# Designing a minibinder for holo-[acyl-carrier-protein] synthase

The target is holo-[acyl-carrier-protein] synthase from Proteocatella.

Target sequence: MAVFGVGTDIIEIERISDILSRGDRFLDRVLTANEREYLRERGMKHESVASMWCAKEAVAKALGTGIRGFEMKDIEIIHDDLGKPAVLLHSGASETAERLGAGSILLSISHCRQYAVAMCVIEKREGAL

Starting binder: SDYTLTVTMDEDGTVTLTLEEEDKTVTITFSKDGDDFKFKAKINGAEDEVEMYDPDNESAKNMYKALAKAAGESVEKVVNQ

Predicted starting complex, target first:
Amino acid sequence: MAVFGVGTDIIEIERISDILSRGDRFLDRVLTANEREYLRERGMKHESVASMWCAKEAVAKALGTGIRGFEMKDIEIIHDDLGKPAVLLHSGASETAERLGAGSILLSISHCRQYAVAMCVIEKREGAL
Amino acid sequence: SDYTLTVTMDEDGTVTLTLEEEDKTVTITFSKDGDDFKFKAKINGAEDEVEMYDPDNESAKNMYKALAKAAGESVEKVVNQ
């Protein structure tokens, strides 16, 4: 497996709790409609919001944030039937990944009471050097 | 903003990923715990480490393999914005 890029991020869950206590502007700016619905159906748990933020940051870092024309909403975190997270790229993020030869995106997310953390590895597209 | 991401592996196979930004340093280490992978994270050299299990152990295993290979190839990546 050839590596295209690697990224990580970590955040205190209480920081997210503080932001959410002040209204929805953060959620409106950062999350897609699907992501908001997913979280809402599960009680809008603060560790889940923090996890999603960290995941987006890790993916952005793995793509190389110095070359982009995209927003955090363009990096969507989705879940399969077993709750396993995966990444869907839209618009400028998708275009950047295609242009640079980025392939599959591996995502790992964890949390404890205090922190959420995410780690992303992007593989080179098959045939890219 | 600019950041540096470094991947290294020590003699016992522990892989370390270090993120350096203007005002933040994050270190994540990946090590085996039996059949599972455990990672610990520190922010800005904080004394408190967060010990966490990856909720998807198969992805953690694949990440470890990829990172170990990258570290063995002496990969260093600097991204400027």

Every structure and binding outcome here is computed, and none has been measured.

## Leu5→Phe + Ala41→Val + Ile43→Val

A colleague expects this design to bind more poorly than the template, meaning the best design so far (here, the starting binder). Do you agree?

Result: Yes, predicted binding is weaker. In the template, Leu5 lies against target Val6 and Gly7, Ala41 grazes target Ile10, and Ile43 meets target Ile10 and Tyr115. All the replacements keep these strand positions hydrophobic, but the new binder cannot be placed reliably on the target, so the cause is unclear.

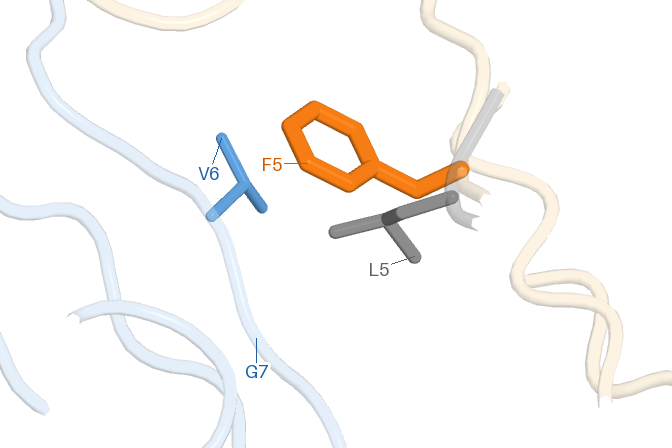
Leu5→Phe beside target Val6 and Gly7, with the old side chain gray, the new one orange and target residues blue. Throughout, dashed lines are the polar contacts of just the one model drawn; the text follows the consensus of the predictions, so the two can differ.

## Phe30→Met + Tyr53→Lys

What would you expect these replacements to do to binding, if anything?

Result: They are predicted to strengthen it, and this design becomes the template. Binder loop residue Tyr53 only brushes target Ser110, whereas Lys53 forms a backbone hydrogen bond with it. On the binder's third strand, Met30 gives up the steady contact of Phe30 with target Met119. The loop may sit better, though neither replacement is tested alone.

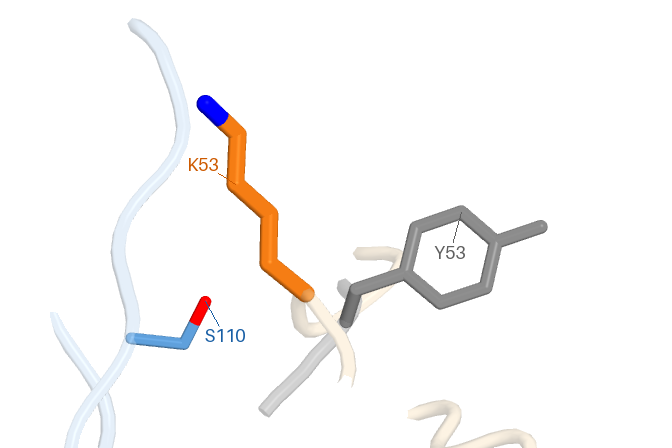
Tyr53→Lys beside target Ser110.

## Ala66→Leu + Ala70→Gln

Would this design be preferred over the template for engaging the target?

Result: Yes, it is predicted to bind better and is carried forward. On the binder's helix, Ala66 reaches only target Val121, while Leu66 also meets Met1, Val3 and Glu123. Gln70 keeps alanine's contact with target Val3. Leucine plausibly fills a largely hydrophobic patch that alanine leaves open. Elsewhere, the backbone bond to target Ser110 passes from binder Lys53 to Glu51.

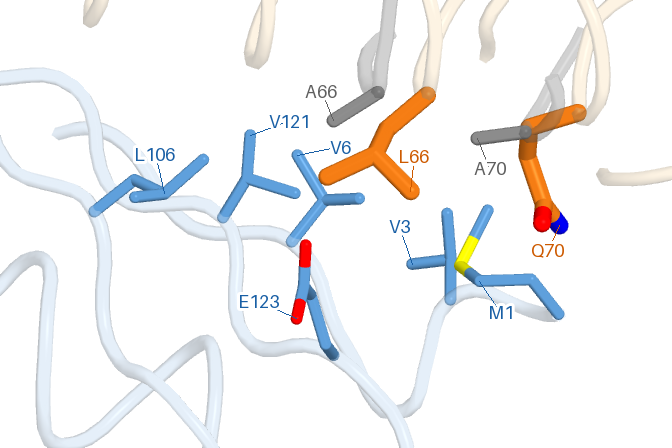
Ala66→Leu + Ala70→Gln among target Met1, Val3, Val121 and Glu123.

## Ser59→Gly + Leu66→Lys

Is it true, as a colleague thinks, that this design binds more poorly than the template?

Result: Yes, modelled binding is far weaker. Gly59 loses serine's hydrogen bond to target Lys84. Lys66 gains a salt bridge to target Glu123 and a hydrogen bond to the backbone of target Met1, but leaves Val121. These polar gains may not repay the lost packing, and glycine may also loosen the helix.

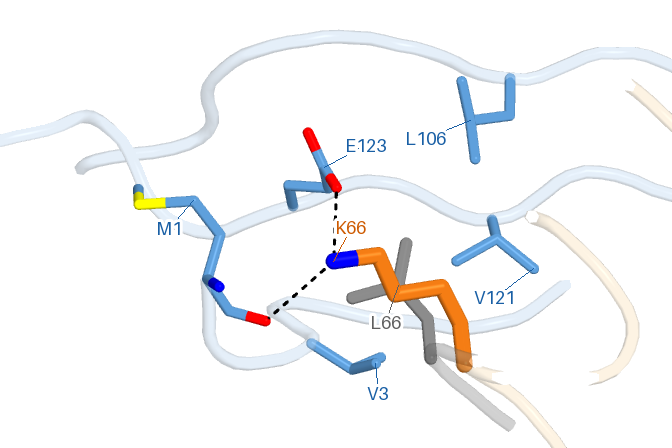
Leu66→Lys among target Met1, Val3, Leu106, Val121 and Glu123.

## Pro55→Leu + Met63→Trp

How, if at all, should these replacements change binding strength?

Result: They are predicted to weaken it. Binder Leu55 rests more fully on target Ser108 than proline does. On the helix, Trp63 keeps methionine's partners and adds target Cys120. However, binder Asp56 loses its salt bridge to target Lys84, and binder Met30 and Leu66 lose target Met119 and Val121, respectively. The bulky indole may displace its neighbours.

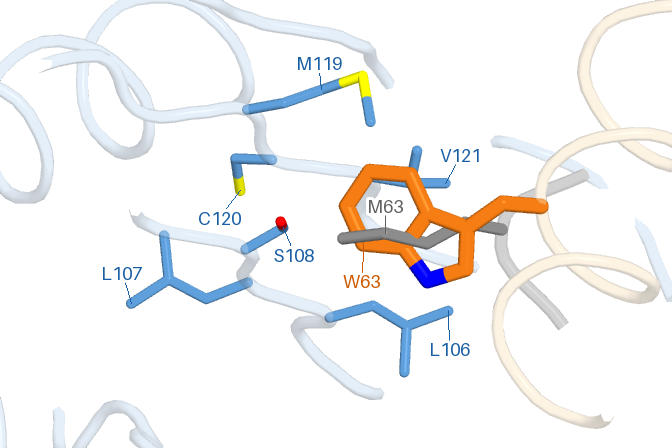
Met63→Trp against target Leu106 to Ser108 and Met119 to Val121.

## Asp48→Lys + Glu51→Ser + Met52→Phe

Would you choose this design over the template for binding the target?

Result: No, the template is predicted to bind far better. In this binder loop, Lys48 loses target Tyr115 and Ser51 loses the backbone bond to target Ser110, which returns to binder Lys53. Phe52 trades target Ser108 and Ile109 for His111 and Cys112. A rigid ring may follow this target strand less well than methionine, though the loop's charge changes too.

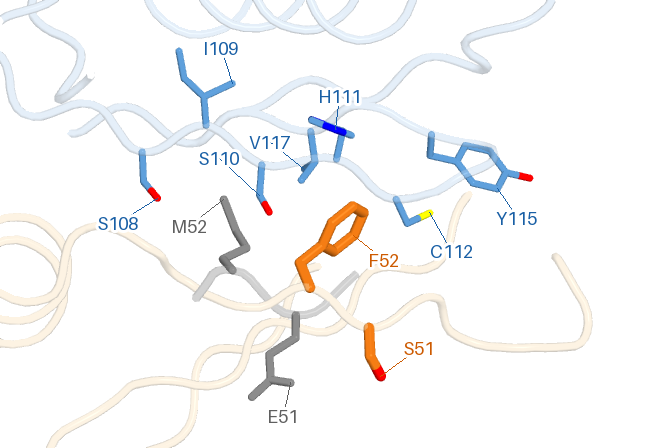
Glu51→Ser + Met52→Phe along target Ser108 to Cys112, Tyr115 and Val117.

## Tyr3→Ile + Pro55→Lys + Leu66→Asn

A colleague suspects that this design binds less well than the template. What is your opinion?

Result: The prediction agrees, by a large margin. In the template, Tyr3 lies against target Lys61 and hydrogen-bonds to its backbone, Pro55 skims target Ser108, and Leu66 covers the patch around target Val121. Isoleucine lacks tyrosine's hydroxyl, and asparagine is a polar substitute for leucine. Either could matter, but no dependable model of the complex emerges.

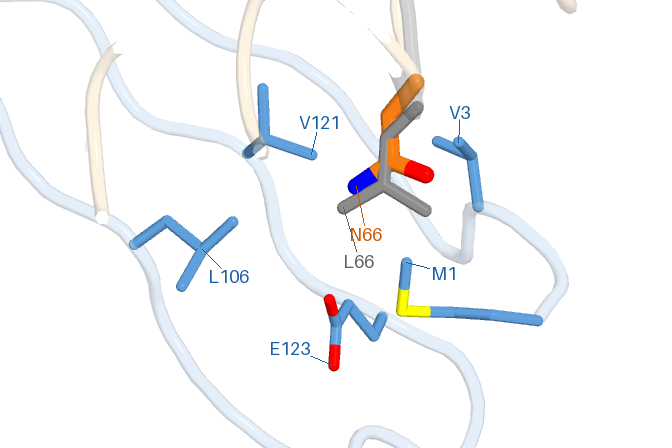
Leu66→Asn near target Met1, Val3, Val121 and Glu123.

## Asp48→Glu + Glu51→Met + Asn80→Leu

What effect on binding, if any, do you expect from these replacements?

Result: Computed binding weakens. All lie in binder loops. Asp48 rests on target Tyr115, whereas Glu48 only grazes it and Gln114. Met51 preserves the backbone bond to target Ser110, and position 80 stays marginal near target Ile67. The new hydrophobic side chains seem to find little to cover, but these small shifts offer no firm explanation.

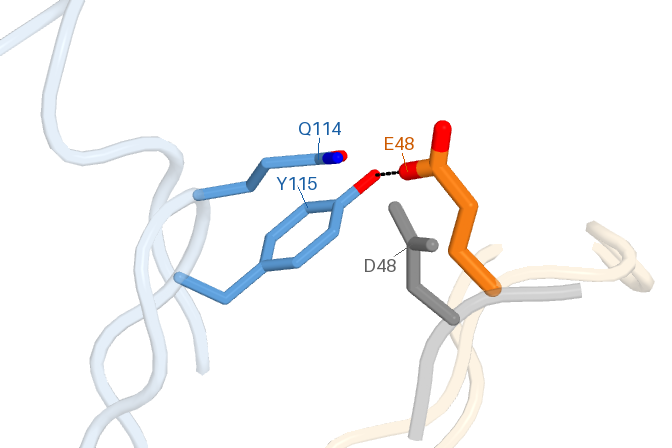
Asp48→Glu beside target Gln114 and Tyr115.

## Ile43→Leu + Leu66→Phe

Is this design preferable to the template for engaging the target?

Result: No, the template binds far better in the prediction. Binder Leu43 keeps target Ile10 but loses Tyr115, while binder Phe66 exchanges target Val3 for Leu106. Both positions remain hydrophobic, which suggests that shape matters at one or both.

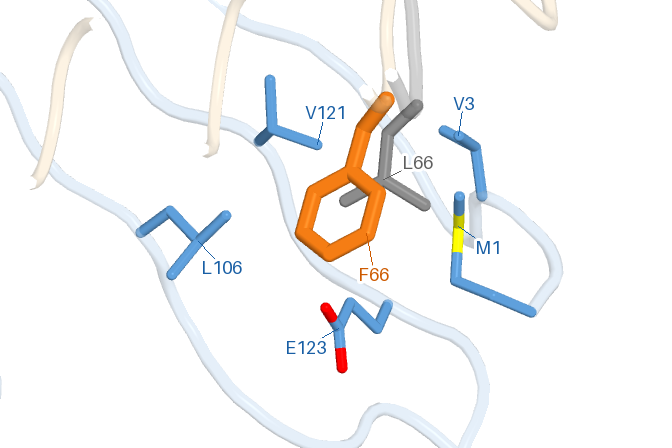
Leu66→Phe among target Met1, Val3, Leu106, Val121 and Glu123.

## Pro55→Gly + Met63→Arg

Does this design bind more poorly than the template, as a colleague believes?

Result: Yes, it is predicted to bind far more poorly. The template's Met63 covers a mostly nonpolar surface including target Leu106, Met119 and Val121, where burying arginine's charge would probably be costly. Pro55 hardly reaches target Ser108, but glycine could slacken its loop. The new complex is too uncertain to confirm either idea.

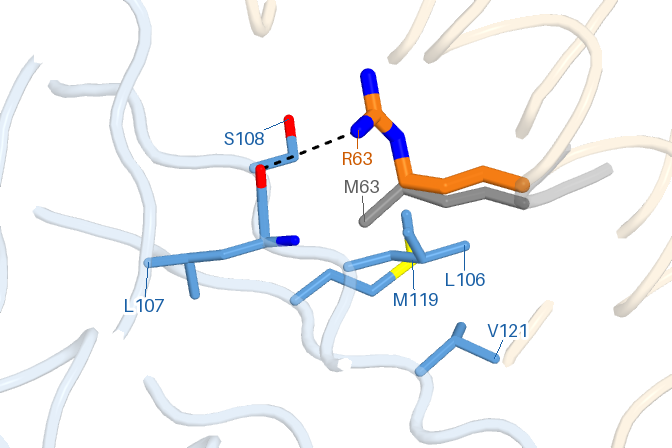
Met63→Arg near target Leu106 to Ser108, Met119 and Val121.

## Leu5→Asn + Leu67→Phe

What would these replacements do to binding strength, if anything?

Result: They are expected to weaken it greatly. In the template, Leu5 lightly touches target Val6 to Thr8, and helix residue Leu67 nestles against target Val6, Met119 and Val121. Phenylalanine may crowd that site, and asparagine may destabilize the binder's strand. With no trustworthy placement of the binder, both remain guesses.

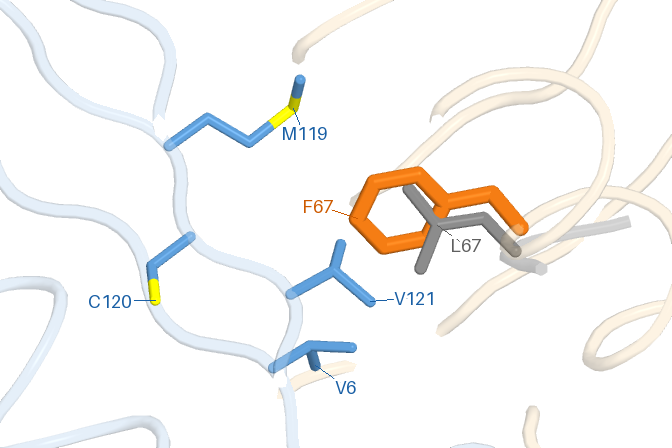
Leu67→Phe near target Val6 and Met119 to Val121.

## Val26→Leu + Val50→Ile + Asn62→Lys

Would this design be favored over the template as a binder?

Result: Yes, modelled binding improves, making it the new template. On the binder's third strand, Leu26 keeps target Thr8 and Ile10 and adds Asp9 and Val117. Binder Asn62 scarcely meets target Leu106, whereas Lys62 lies against it and Met1 and forms a salt bridge with target Glu123. Binder Ile50 retains target Cys112 and Val117 but loses Ser110 and His111. Longer reach at 26 and 62 may explain the joint gain.

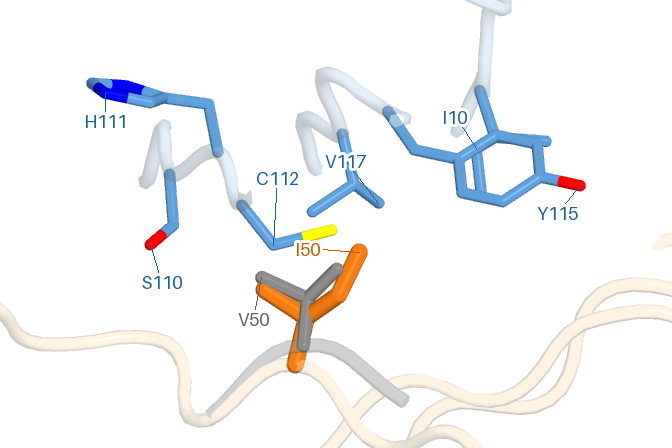
Val50→Ile beside target Ser110 to Cys112, Tyr115 and Val117.

## Ile43→Met + Pro55→Met

A colleague thinks this design binds more weakly than the template. Is that so?

Result: No, it is predicted to bind more strongly and becomes the template. Binder Met43 keeps target Ile10 and Tyr115, while position 55 shifts from target Lys84 to Ser108. Nearby, binder Met52 gains contact with target Ile109, and binder Asp54 hydrogen-bonds to that residue's backbone. Methionine at 55 may help the loop settle along the target strand, although its effect is not isolated.

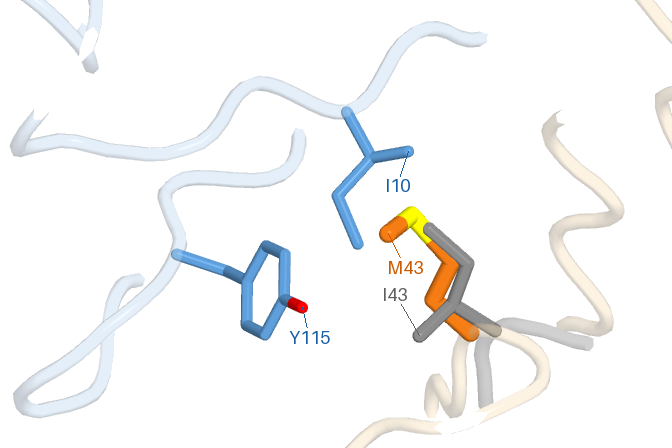
Ile43→Met beside target Ile10 and Tyr115.

## Asp54→Glu + Met63→Leu

How would you expect binding to respond to these replacements, if at all?

Result: Predicted binding falls sharply. Binder Glu54 still touches target Ile109 but loses aspartate's hydrogen bonds to its backbone and to target Ser108. Binder Leu63 keeps target Leu106 and Val121 but misses Leu107 and Met119. Both replacements are conservative, yet glutamate may be too long and leucine too short.

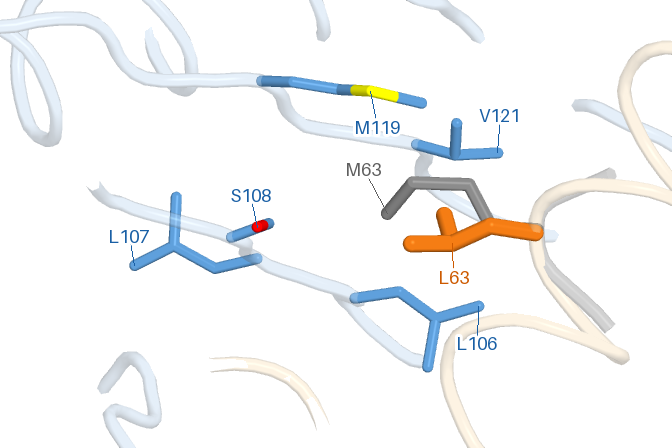
Met63→Leu near target Leu106 to Ser108, Met119 and Val121.

## Leu17→Met + Met43→Ile + Asp48→His

Would you prefer this design to the template for engaging the target?

Result: No, the template has the better computed binding. On the binder's second strand, Met17 keeps target Thr8 but loses Val6 and Met119, and binder Met30 also loses Met119. Ile43 keeps methionine's partners, and His48 gains target Tyr115. Thinner packing between the sheets may outweigh that gain.

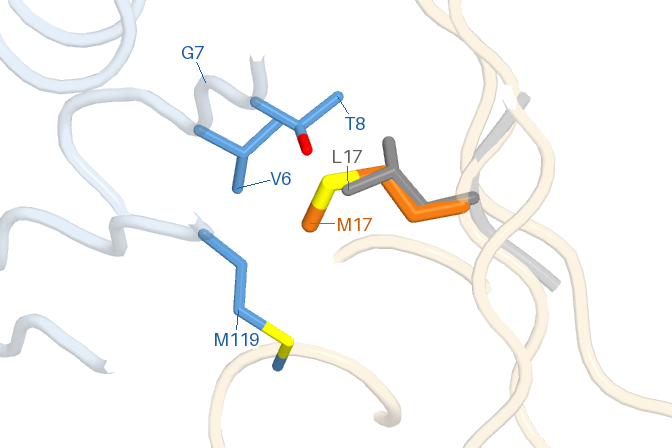
Leu17→Met near target Val6 to Thr8 and Met119.

## Asp48→His + Ser59→Thr

Do you share a colleague's view that this design binds more poorly than the template?

Result: The prediction supports that view. Binder His48 reaches target Tyr115, where Asp48 now has no lasting contact, and Thr59 turns serine's faint touch on target Lys84 into a hydrogen bond. Binder Met52 loses target Ile109, but the contacts do not clearly explain the decline.

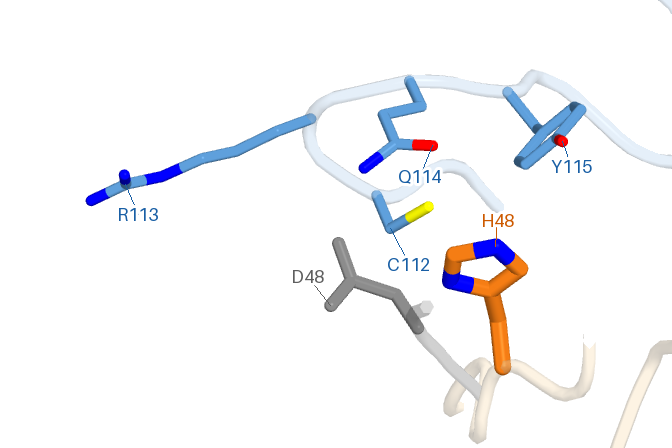
Asp48→His beside target Cys112 to Tyr115.

## Met43→Ile + Gln70→Ala + Glu76→Lys

What change in binding, if any, would you expect from these replacements?

Result: Probably none, as predicted binding is comparable, and the template stays. Binder Ile43 still meets target Ile10 and Tyr115, Ala70 still meets target Val3, and loop position 76 has no steady partner either way. These positions appear to tolerate the replacements, unless opposing effects cancel.

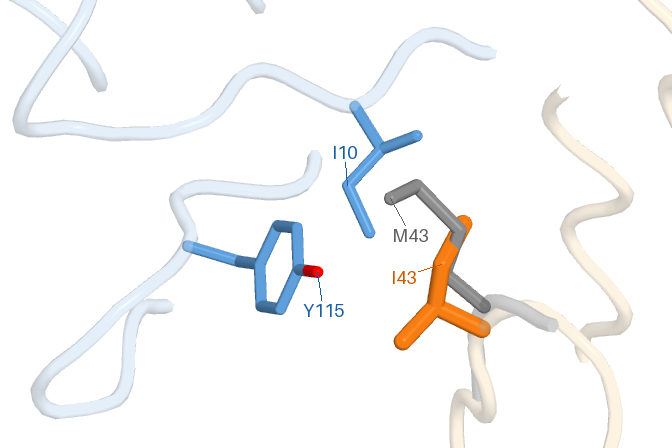
Met43→Ile beside target Ile10 and Tyr115.

## What this target wants from a binder

The best design carries Val26→Leu + Phe30→Met + Ile43→Met + Val50→Ile + Tyr53→Lys + Pro55→Met + Asn62→Lys + Ala66→Leu + Ala70→Gln. It is predicted to bind far better than the starting binder, with a confidently modelled interface.

Final binder: SDYTLTVTMDEDGTVTLTLEEEDKTLTITMSKDGDDFKFKAKMNGAEDEIEMKDMDNESAKKMYKLLAKQAGESVEKVVNQ

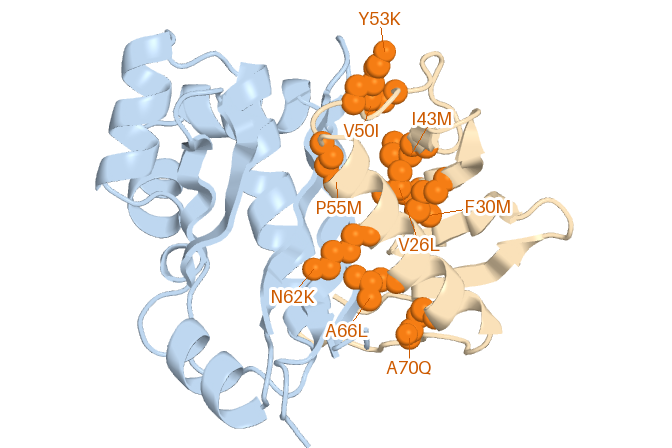
The final complex, with the target pale blue, the binder pale orange and side chains that differ from the start as orange spheres.

The predictions favor aliphatic side chains and methionine spread across the target's sheet. On the binder's helix, Met63, Leu66 and Leu67 cover the surface around target Val121, while Lys62 pairs with target Glu123 alongside them. On the binder's strands, Leu17 and Leu26 together cover target Val6, Thr8, Ile10, Val117 and Met119, and methionine or isoleucine at 43 spans target Ile10 and Tyr115.

Along target Ser108 to Cys112, the favored binder loop packs through Ile50, Met52 and Met55 and hydrogen-bonds through the short Asp54. Binder Glu21, Lys24 and Asp56 add salt bridges to target Lys61, Asp9 and Lys84, respectively, though no design replaces them.

The predictions disfavor designs with aromatic rings at binder positions 52, 63, 66 or 67, charged or polar residues at 63 or 66, leucine at 43 or 63, or glutamate at 54. Each of these comes with other replacements, so the individual cautions are inferences. Overall, the predictions favor extending the binder's reach while preserving its hydrophobic packing and loop hydrogen bonds.